Interviewer: A threonine on one helix of the target, a gammaproteobacterial adenosylmethionine decarboxylase, touches all three binding loops of the starting nanobody.

The target is: MVNDIATLMAYTESMAEGDRKLVSSLGKQVTLWCFDCDKDRIDDANLLSTKMMDYIDNTNLSVREKCISKYEPQGITIALILEESHLMVNTWPEHRVLQIEVFACTDINQKELESIATKTFGAKRVYVYKYE

The nanobody starts as: QVQLQESGGGLVQAGGSLRLSCAASGSTSSILSVGWYRQAPGKQRELVAVIFKGGTIYADSVKGRFTISRDNAKNTVYLQMDSLRPEDTAVYYCNAVVKSDTGESYWGQGTQVTVSS

Here is the predicted structure of the unmutated complex.
């Protein structure tokens, strides 16, 4: 089965203007895909959660709920529920991949997340996807 | 520089309780978090619990049985371990992550916990 990319893009581009303006007012989304990371650091739950909590401390948002799953033999998911917002982290140490996704009702400091990915987690390539 | 010293380990029967302490010294104002890890022989070190300025996180295997807490006046983090099981047997380590770009952290030397059936 083959999906038509042009058809899918047309659906997203056809959002009614009122709906689009409402969506933009509710929040923004940023996803980072980080490659060639340090295998051991992206499998370190304390380091990951600490850096994400420290990132949130630099915002006006509060963490409402926290969850962490450590998988066998490796890999981590962290979920932080914020004020009408969330931050998710997934890691694949076997592929040296770190994925960070933030949805927030306020502006997102993506440059700080890029810096964390490179300086703390050793990412050599970082791709940023934004929904606006 | 941060130094960590664990204490409170020992031998306990299943169903019992222990309280571990992690005393921090040195540049303690730079600490962002303190976590407890454990390592059984032949196994990977695994996260047990973490305490931050903004709260705590627990591994699923210890939720409801273990409680992490902090006494800032003593620069000490505690792990209260209740309803202990033989599978909780391990060396327990504390780890402090400090504010730094490179994610510097410091480890204690560990304290043995042995839970007999």
């Amino acid at each position: 089965m083959v999906n038509d990319i042009a058809t899918l893009m047309a659906y997203t581009e056809s959002m009614a203007e009122g709906d689009r303006k409402l969506v933009s007012s509710l929040g923004k989304q940023v996803t980072l895909w980080c490659f060639d990371c340090d295998k051991d650091r992206i499998d370190d739950a304390n380091l990951l959660s600490t850096k994400m909590m420290d990132y949130i401390d630099n915002t006006n948002l509060s963490v409402r709920e926290k969850c962490i799953s450590k998988y066998e033999p490796q890999g981590i998911t962290i979920a932080l529920i914020l004020e009408e917002s969330h931050l998710m982290v997934n890691t694949w140490p076997e592929h040296r991949v770190l994925q960070i996704e933030v949805f927030a009702c306020t502006d997102i400091n993506q440059k700080e997340l890029e810096s964390i990915a490179t300086k703390t987690f050793g990412a050599k390539r970082v791709y940023v996807y934004k929904y606006e | 520089q941060v130094q960590l010293q664990e204490s409170g380990g020992g031998l306990v029967q299943a169903g019992g309780s222990l309280r571990l302490s992690c005393a921090a010294s040195g540049s303690t104002s730079s600490i962002l978090s303190v976590g407890w890890y454990r390592q059984a022989p032949g196994k990977q070190r695994e996260l047990v619990a973490v305490i931050f300025k903004g709260g705590t996180i627990y591994a699923d295997s210890v939720k409801g049985r273990f409680t992490i807490s902090r006494d800032n006046a003593k620069n000490t983090v505690y792990l209260q371990m209740d309803s202990l099981r033989p599978e909780d047997t391990a060396v327990y380590y504390c780890n402090a992550v400090v504010k730094s770009d490179t994610g510097e952290s410091y480890w204690g030397q560990g304290t043995q916990v042995t839970v007999s059936s």

Where does our evidence come from?

Designer: Every structure and outcome here is a computed prediction of the interface, with nothing measured. That threonine is the target's Thr50, and numbering is sequential, even for the nanobody. Mutated residues are always the binder's, and their partners the target's. The parent is the best design so far.

Interviewer: Take arginine in place of Lys53, leucine in place of Ile57, asparagine in place of Lys99 and glutamine in place of Ser105.

Designer: Lys53 grazes Asp57, Ile57 rests on Lys66 and Ile68, Lys99 forms a salt bridge with Asp54, and Ser105 has no steady partner. The mutant ranks higher and becomes the parent. Arg53 still grazes Asp57, Leu57 keeps Ile68, and Asn99 gives up the bridge. Gln105 hydrogen-bonds to Asp44, which may help, though no mutation is isolated.

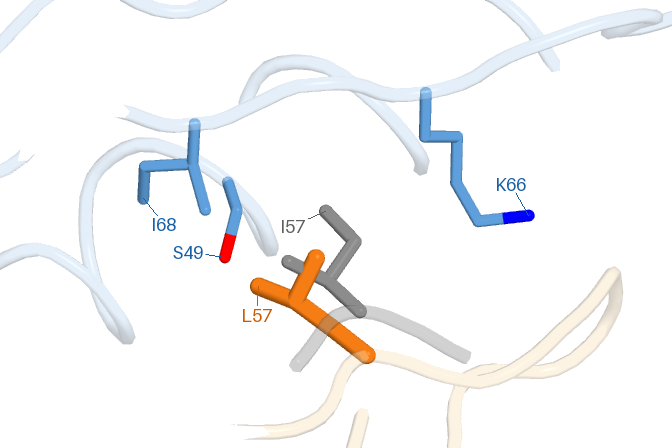
Leucine in place of Ile57 near target Lys66 and Ile68, with the old side chain gray, the new orange and target residues blue. Dashes in these pictures mark polar contacts in a single prediction; the description keeps to bonds found in a majority of the models.

Interviewer: What about serine in place of Leu32 and asparagine in place of Phe52?

Designer: Leu32, in CDR1, lies against Thr50 and Asp54; Phe52, in CDR2, covers Ser49, Thr50 and Met53. This ranks far lower, with no reliable pose. Smaller polar side chains probably leave the helix poorly covered.

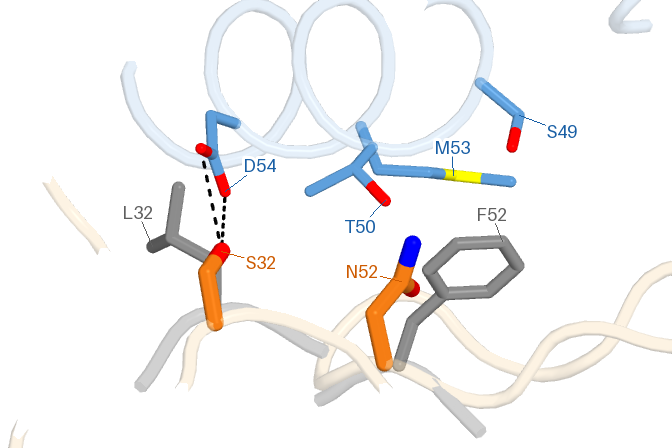
Serine in place of Leu32 and asparagine in place of Phe52, near target Thr50, Met53 and Asp54.

Interviewer: And glutamine in place of Phe52, histidine in place of Arg53, serine in place of Asp101 and asparagine in place of Thr102?

Designer: Phe52 covers the helix and Arg53 brushes Asp57. In CDR3, Asp101 bridges to Lys119 and hydrogen-bonds to Thr120, while Thr102's backbone bonds to Arg41. The mutant falls far lower and its placement is uncertain. Losing the ring or the charge could be responsible.

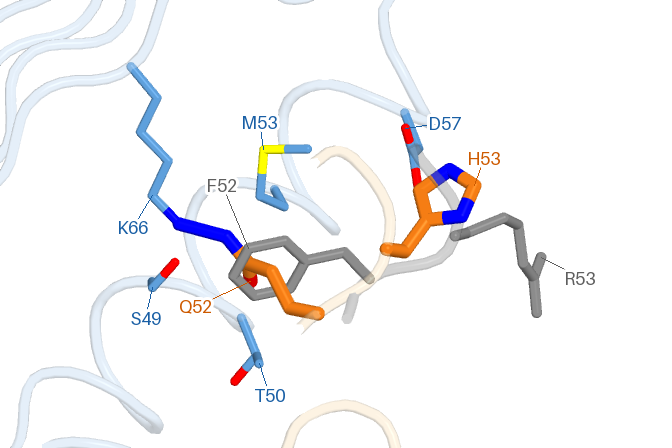
Glutamine in place of Phe52 and histidine in place of Arg53, near target Met53 and Asp57.

Interviewer: Serine in place of Gly103?

Designer: Gly103 only skims the target's Leu47 and Thr120. Serine ranks lower. It hydrogen-bonds to Lys51 and Thr120, but the binder's Ser100 and Asp101 lose their backbone bonds to those same residues. The added side chain seems to displace the loop.

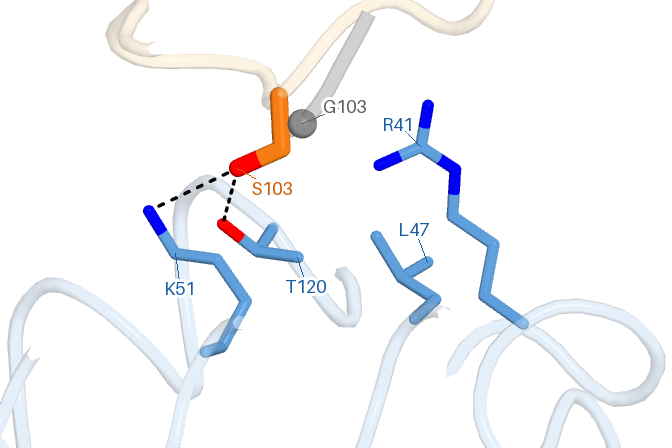
Serine in place of Gly103, near target Lys51 and Thr120.

Interviewer: Consider isoleucine in place of Val50, isoleucine in place of Leu57, glutamine in place of Val97 and serine in place of Asp101.

Designer: The old residues touch Asn46, Ile68, Thr50 and Lys119, respectively. The ranking is far lower, without a dependable pose. Isoleucine at 57 worked in the starting design, so the missing charge or the polar glutamine is a likelier suspect.

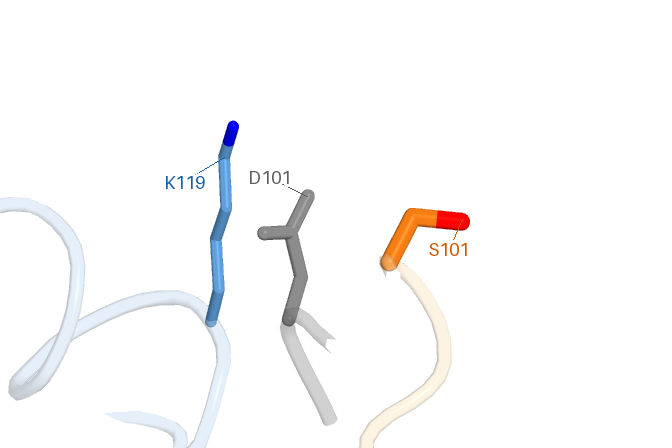
Serine in place of Asp101, overlaid on the parent's pose near target Lys119.

Interviewer: How about tyrosine in place of Asp101 and tyrosine in place of Thr102?

Designer: These hold the loop against Lys119, Thr120 and Arg41. The pair ranks far lower, and no convincing pose emerges. Tyrosine cannot supply the salt bridge, and the rings may crowd the loop.

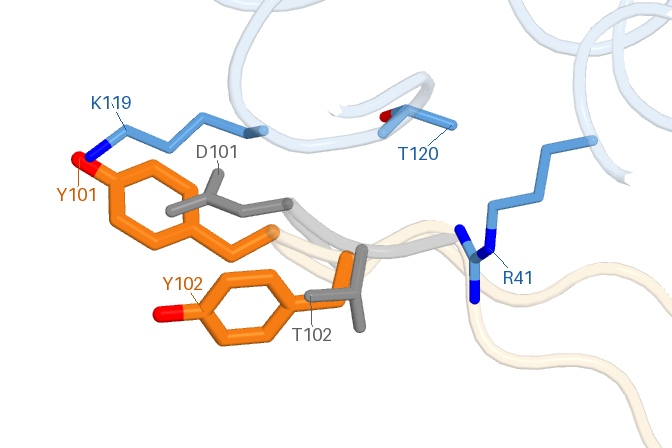
Tyrosine in place of Asp101 and of Thr102, near target Arg41, Lys119 and Thr120.

Interviewer: Now glutamine in place of Phe52, with tyrosine in place of Thr56, Leu57 and Asp101.

Designer: Phe52 sits on the helix, Thr56 brushes Lys66, Leu57 meets Ile68, and Asp101 pairs with Lys119. This mutant ranks far lower, its position unresolved. Added rings apparently cannot compensate for the lost packing and charge.

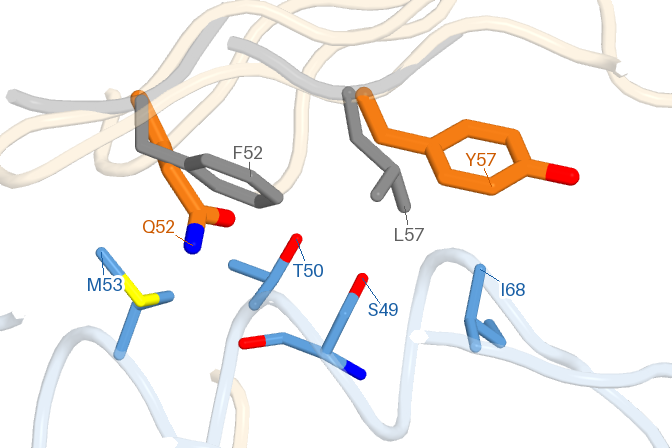
Glutamine in place of Phe52 and tyrosine in place of Leu57, overlaid on the parent's pose near target Met53 and Ile68.

Interviewer: What does histidine in place of Gly54 do?

Designer: Gly54 makes only glancing contact with Met53. Histidine ranks higher and is carried forward. It hydrogen-bonds to Asp57, and the binder's Thr56 gains a backbone bond to Lys66. The polar ring probably reaches an acid that glycine cannot.

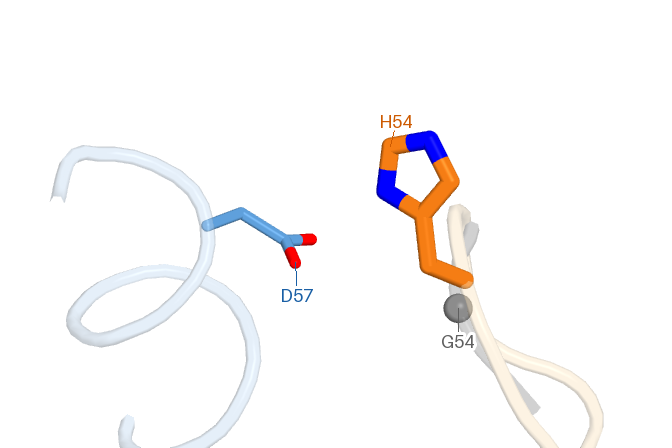
Histidine in place of Gly54, near target Asp57.

Interviewer: Suppose we put threonine in place of Ser33, tyrosine in place of Arg53, glutamate in place of Leu57 and lysine in place of Asn99.

Designer: Ser33 hydrogen-bonds to Thr50 and Leu57 touches Ile68; Arg53 and Asn99 just brush Asp57 and Asp54. The combination ranks lower. Thr33 keeps its bond, Tyr53 finds no steady partner, and Glu57 and Lys99 form salt bridges with Lys66 and Asp54. But the binder's Phe52 slips off Ser49 and Thr50, and Thr56 loses its backbone bond, which may outweigh those bridges.

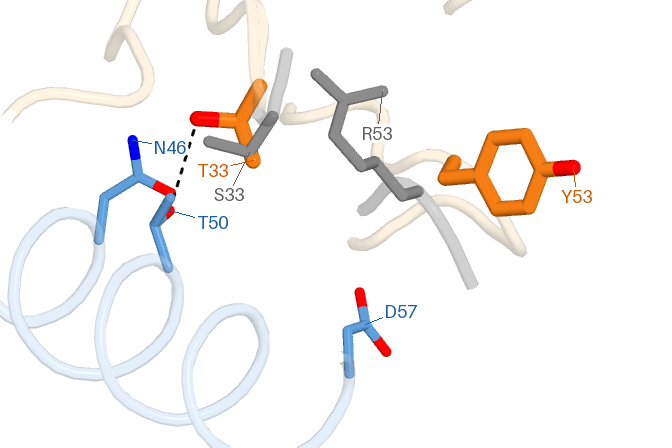
Threonine in place of Ser33 and tyrosine in place of Arg53, near target Thr50 and Asp57.

Interviewer: Histidine in place of Ser33, with glutamine in place of Asp101?

Designer: Ser33 nestles against Thr50, and Asp101 pairs with Lys119. The mutant drops far lower, with no trustworthy pose. Histidine may be too bulky there, and glutamine lacks the negative charge.

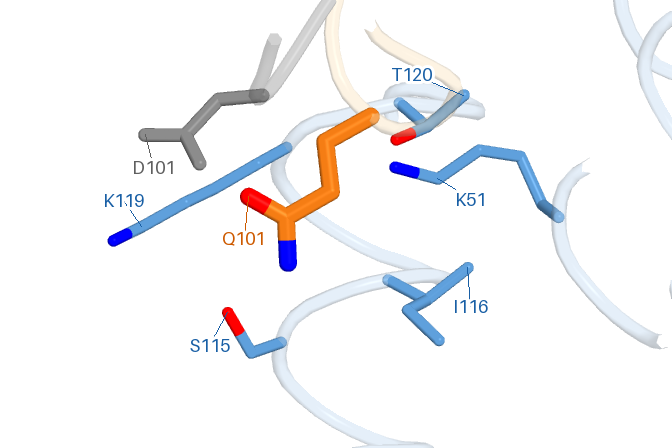
Glutamine in place of Asp101, overlaid on the parent's pose near target Lys119 and Thr120.

Interviewer: And arginine in place of Leu32, with alanine in place of Val97?

Designer: Both old residues press on Thr50, and Leu32 also on Asp54. This ranks far lower and cannot be placed with confidence. Arginine might in principle pair with Asp54, but both mutations probably weaken the nonpolar cover around Thr50.

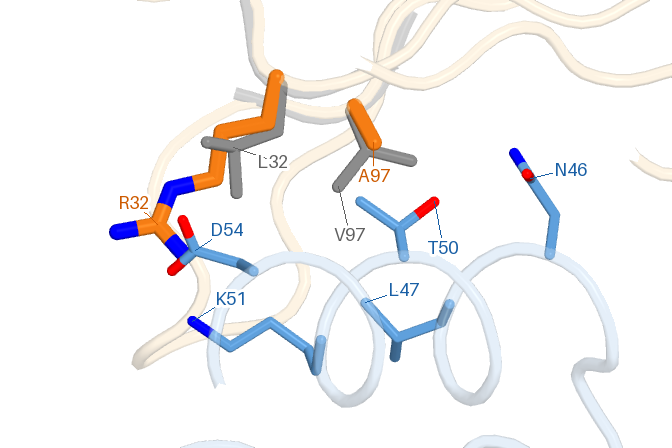
Arginine in place of Leu32 and alanine in place of Val97, overlaid on the parent's pose near target Thr50 and Asp54.

Interviewer: What of glycine in place of His54 and isoleucine in place of Leu57?

Designer: His54 bonds to Asp57, and Leu57 leans on Ile68. Restoring the starting residues ranks lower. Ile57 touches Lys66 as well as Ile68, but the histidine's bond goes, as does the binder's Thr56 bond to Lys66. That fits histidine being useful.

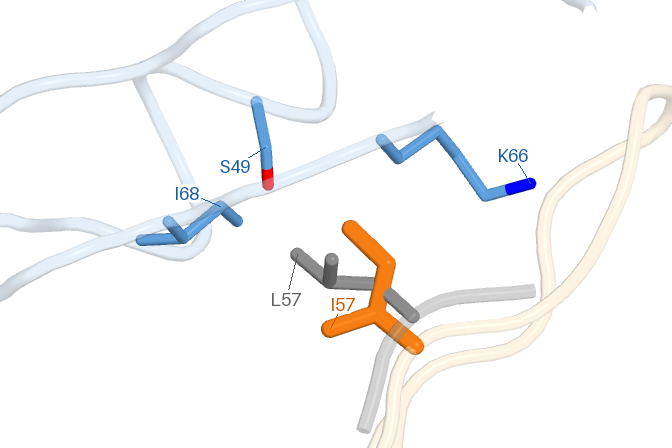
Isoleucine in place of Leu57, near target Lys66 and Ile68.

Interviewer: Asparagine in place of Phe52, alone?

Designer: The ring spans Ser49, Thr50 and Met53. Without it, the mutant ranks far lower. Asn52 hardly reaches Met53, though the binder's His54 now leans on that residue and Val63. This isolates position 52 and suggests it needs a broad nonpolar surface.

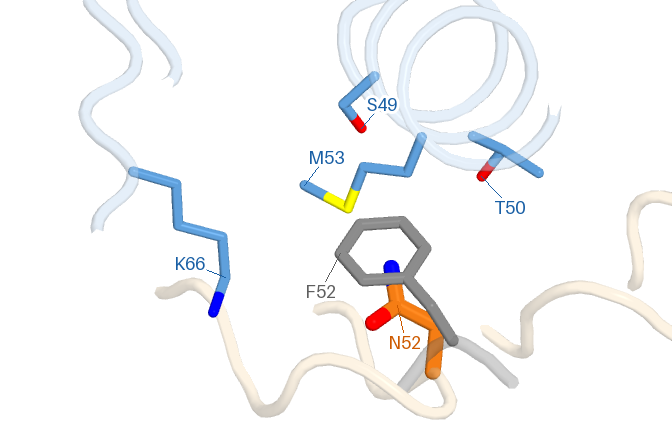
Asparagine in place of Phe52, near target Ser49, Thr50 and Met53.

Interviewer: Leucine in place of Thr56 and isoleucine in place of Val97?

Designer: Thr56 bonds to Lys66 through its backbone, and Val97 touches Thr50. The mutant ranks far higher and becomes the parent. Leu56 keeps the backbone bond, while Ile97 spreads across the target's Asn46, Leu47 and Thr50. The binder's framework Tyr37 and Leu47 also gain contacts with Asn46. Better filling by isoleucine is plausible, but leucine may share the credit.

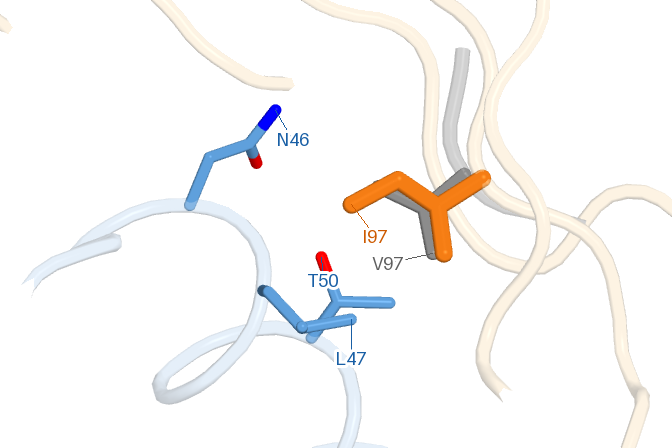
Isoleucine in place of Val97, near target Asn46, Leu47 and Thr50.

Interviewer: Take glutamine in place of Asn99 and glycine in place of Ser100.

Designer: Asn99 skims Asp54, and Ser100's backbone bonds to Lys51. The result ranks lower. Gly100 keeps that bond and Gln99 has no steady partner, so the contacts explain little. Glycine may loosen the loop.

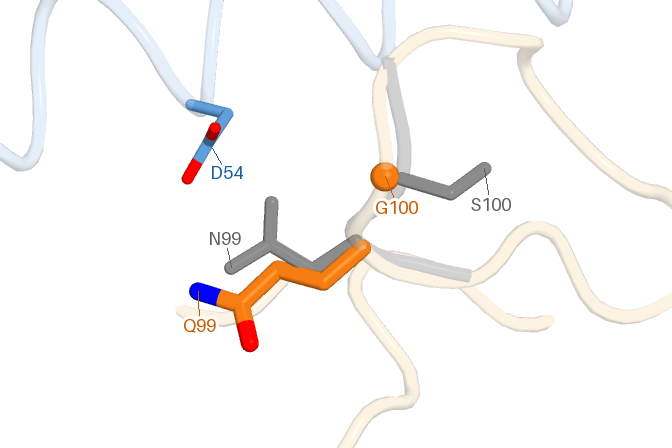
Glutamine in place of Asn99 and glycine in place of Ser100, near target Asp54.

Interviewer: Threonine in place of Phe52, with tyrosine in place of Arg53?

Designer: Phe52 lies across the helix, and Arg53 grazes Asp57. Here the ranking is far lower. Thr52 scarcely meets Met53, and Tyr53 makes no lasting contact. A ring next door apparently cannot replace the one at 52.

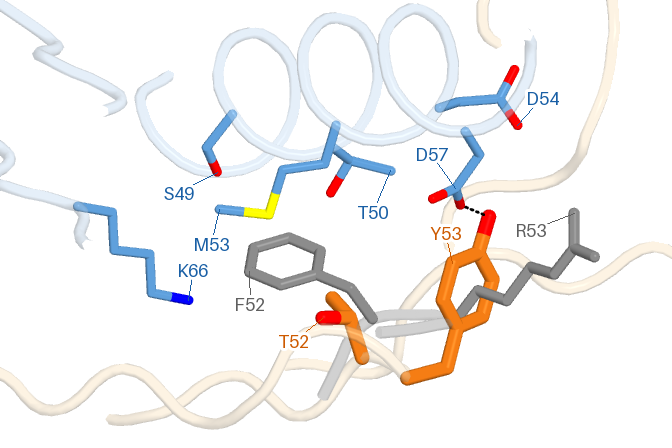
Threonine in place of Phe52 and tyrosine in place of Arg53, near target Thr50, Met53 and Asp57.

Interviewer: How about tyrosine in place of Ser33 and lysine in place of Asn95?

Designer: Ser33 hydrogen-bonds to Thr50, and Asn95 to Asn46. The mutant ranks far lower, with no settled pose. Both replacements are larger and may not fit these close polar contacts.

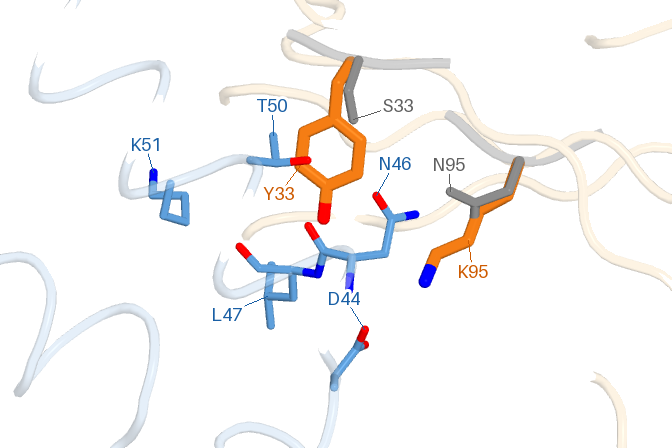
Tyrosine in place of Ser33 and lysine in place of Asn95, overlaid on the parent's pose near target Asn46 and Thr50.

Interviewer: And glutamine in place of Leu32, phenylalanine in place of Leu56, proline in place of Ile97 and isoleucine in place of Thr102?

Designer: Leu32 and Ile97 flank Thr50, while Leu56 and Thr102 make backbone bonds to Lys66 and Arg41. This ranks far lower, and the pose is unreliable. Glutamine may spoil the packing and proline distort CDR3, but their effects cannot be separated.

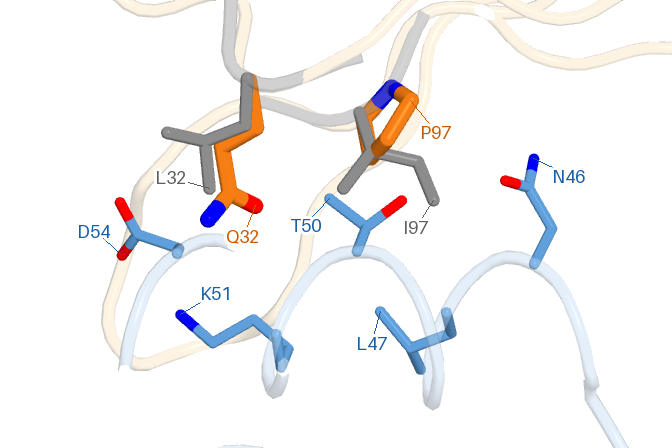
Glutamine in place of Leu32 and proline in place of Ile97, overlaid on the parent's pose near target Leu47, Thr50 and Asp54.

Interviewer: Which design comes out best?

Designer: The one carrying Arg53, His54, Leu56, Leu57, Ile97, Asn99 and Gln105. It ranks far higher than the start, with a confidently predicted interface.

Its sequence is: QVQLQESGGGLVQAGGSLRLSCAASGSTSSILSVGWYRQAPGKQRELVAVIFRHGLLYADSVKGRFTISRDNAKNTVYLQMDSLRPEDTAVYYCNAIVNSDTGEQYWGQGTQVTVSS

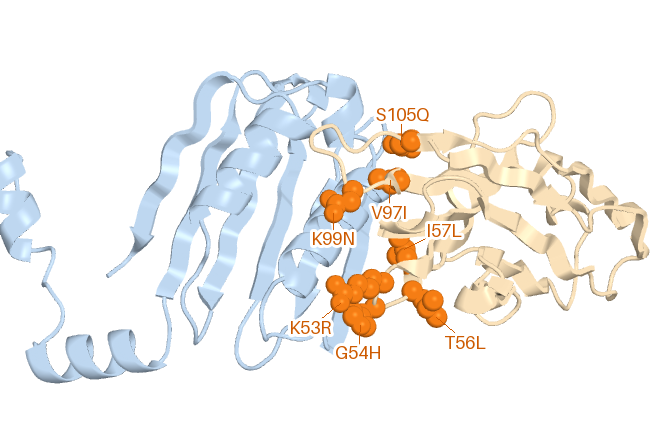
The whole final complex, target pale blue and binder pale orange, with side chains that differ from the start as orange spheres.

Interviewer: What does this target want from a binder?

Designer: The predictions favor nonpolar cover around its Thr50, from the binder's Leu32, Phe52 and Ile97, with the clearest evidence for Phe52. Close by, they favor compact hydrogen-bonders: Ser33 for Thr50 and Asn95 for Asn46, which Tyr37 also bonds. Around the edge, His54 suits Asp57, Gln105 reaches Asp44, and Leu57 rests on Ile68. In CDR3, they favor glycine at 103 and aspartate at 101 facing Lys119, although that aspartate is never mutated alone.

They disfavor smaller polar residues at 52, probably bulk at 33, and new hydrogen bonds or salt bridges that come at the cost of helix packing or the binder's backbone bonds.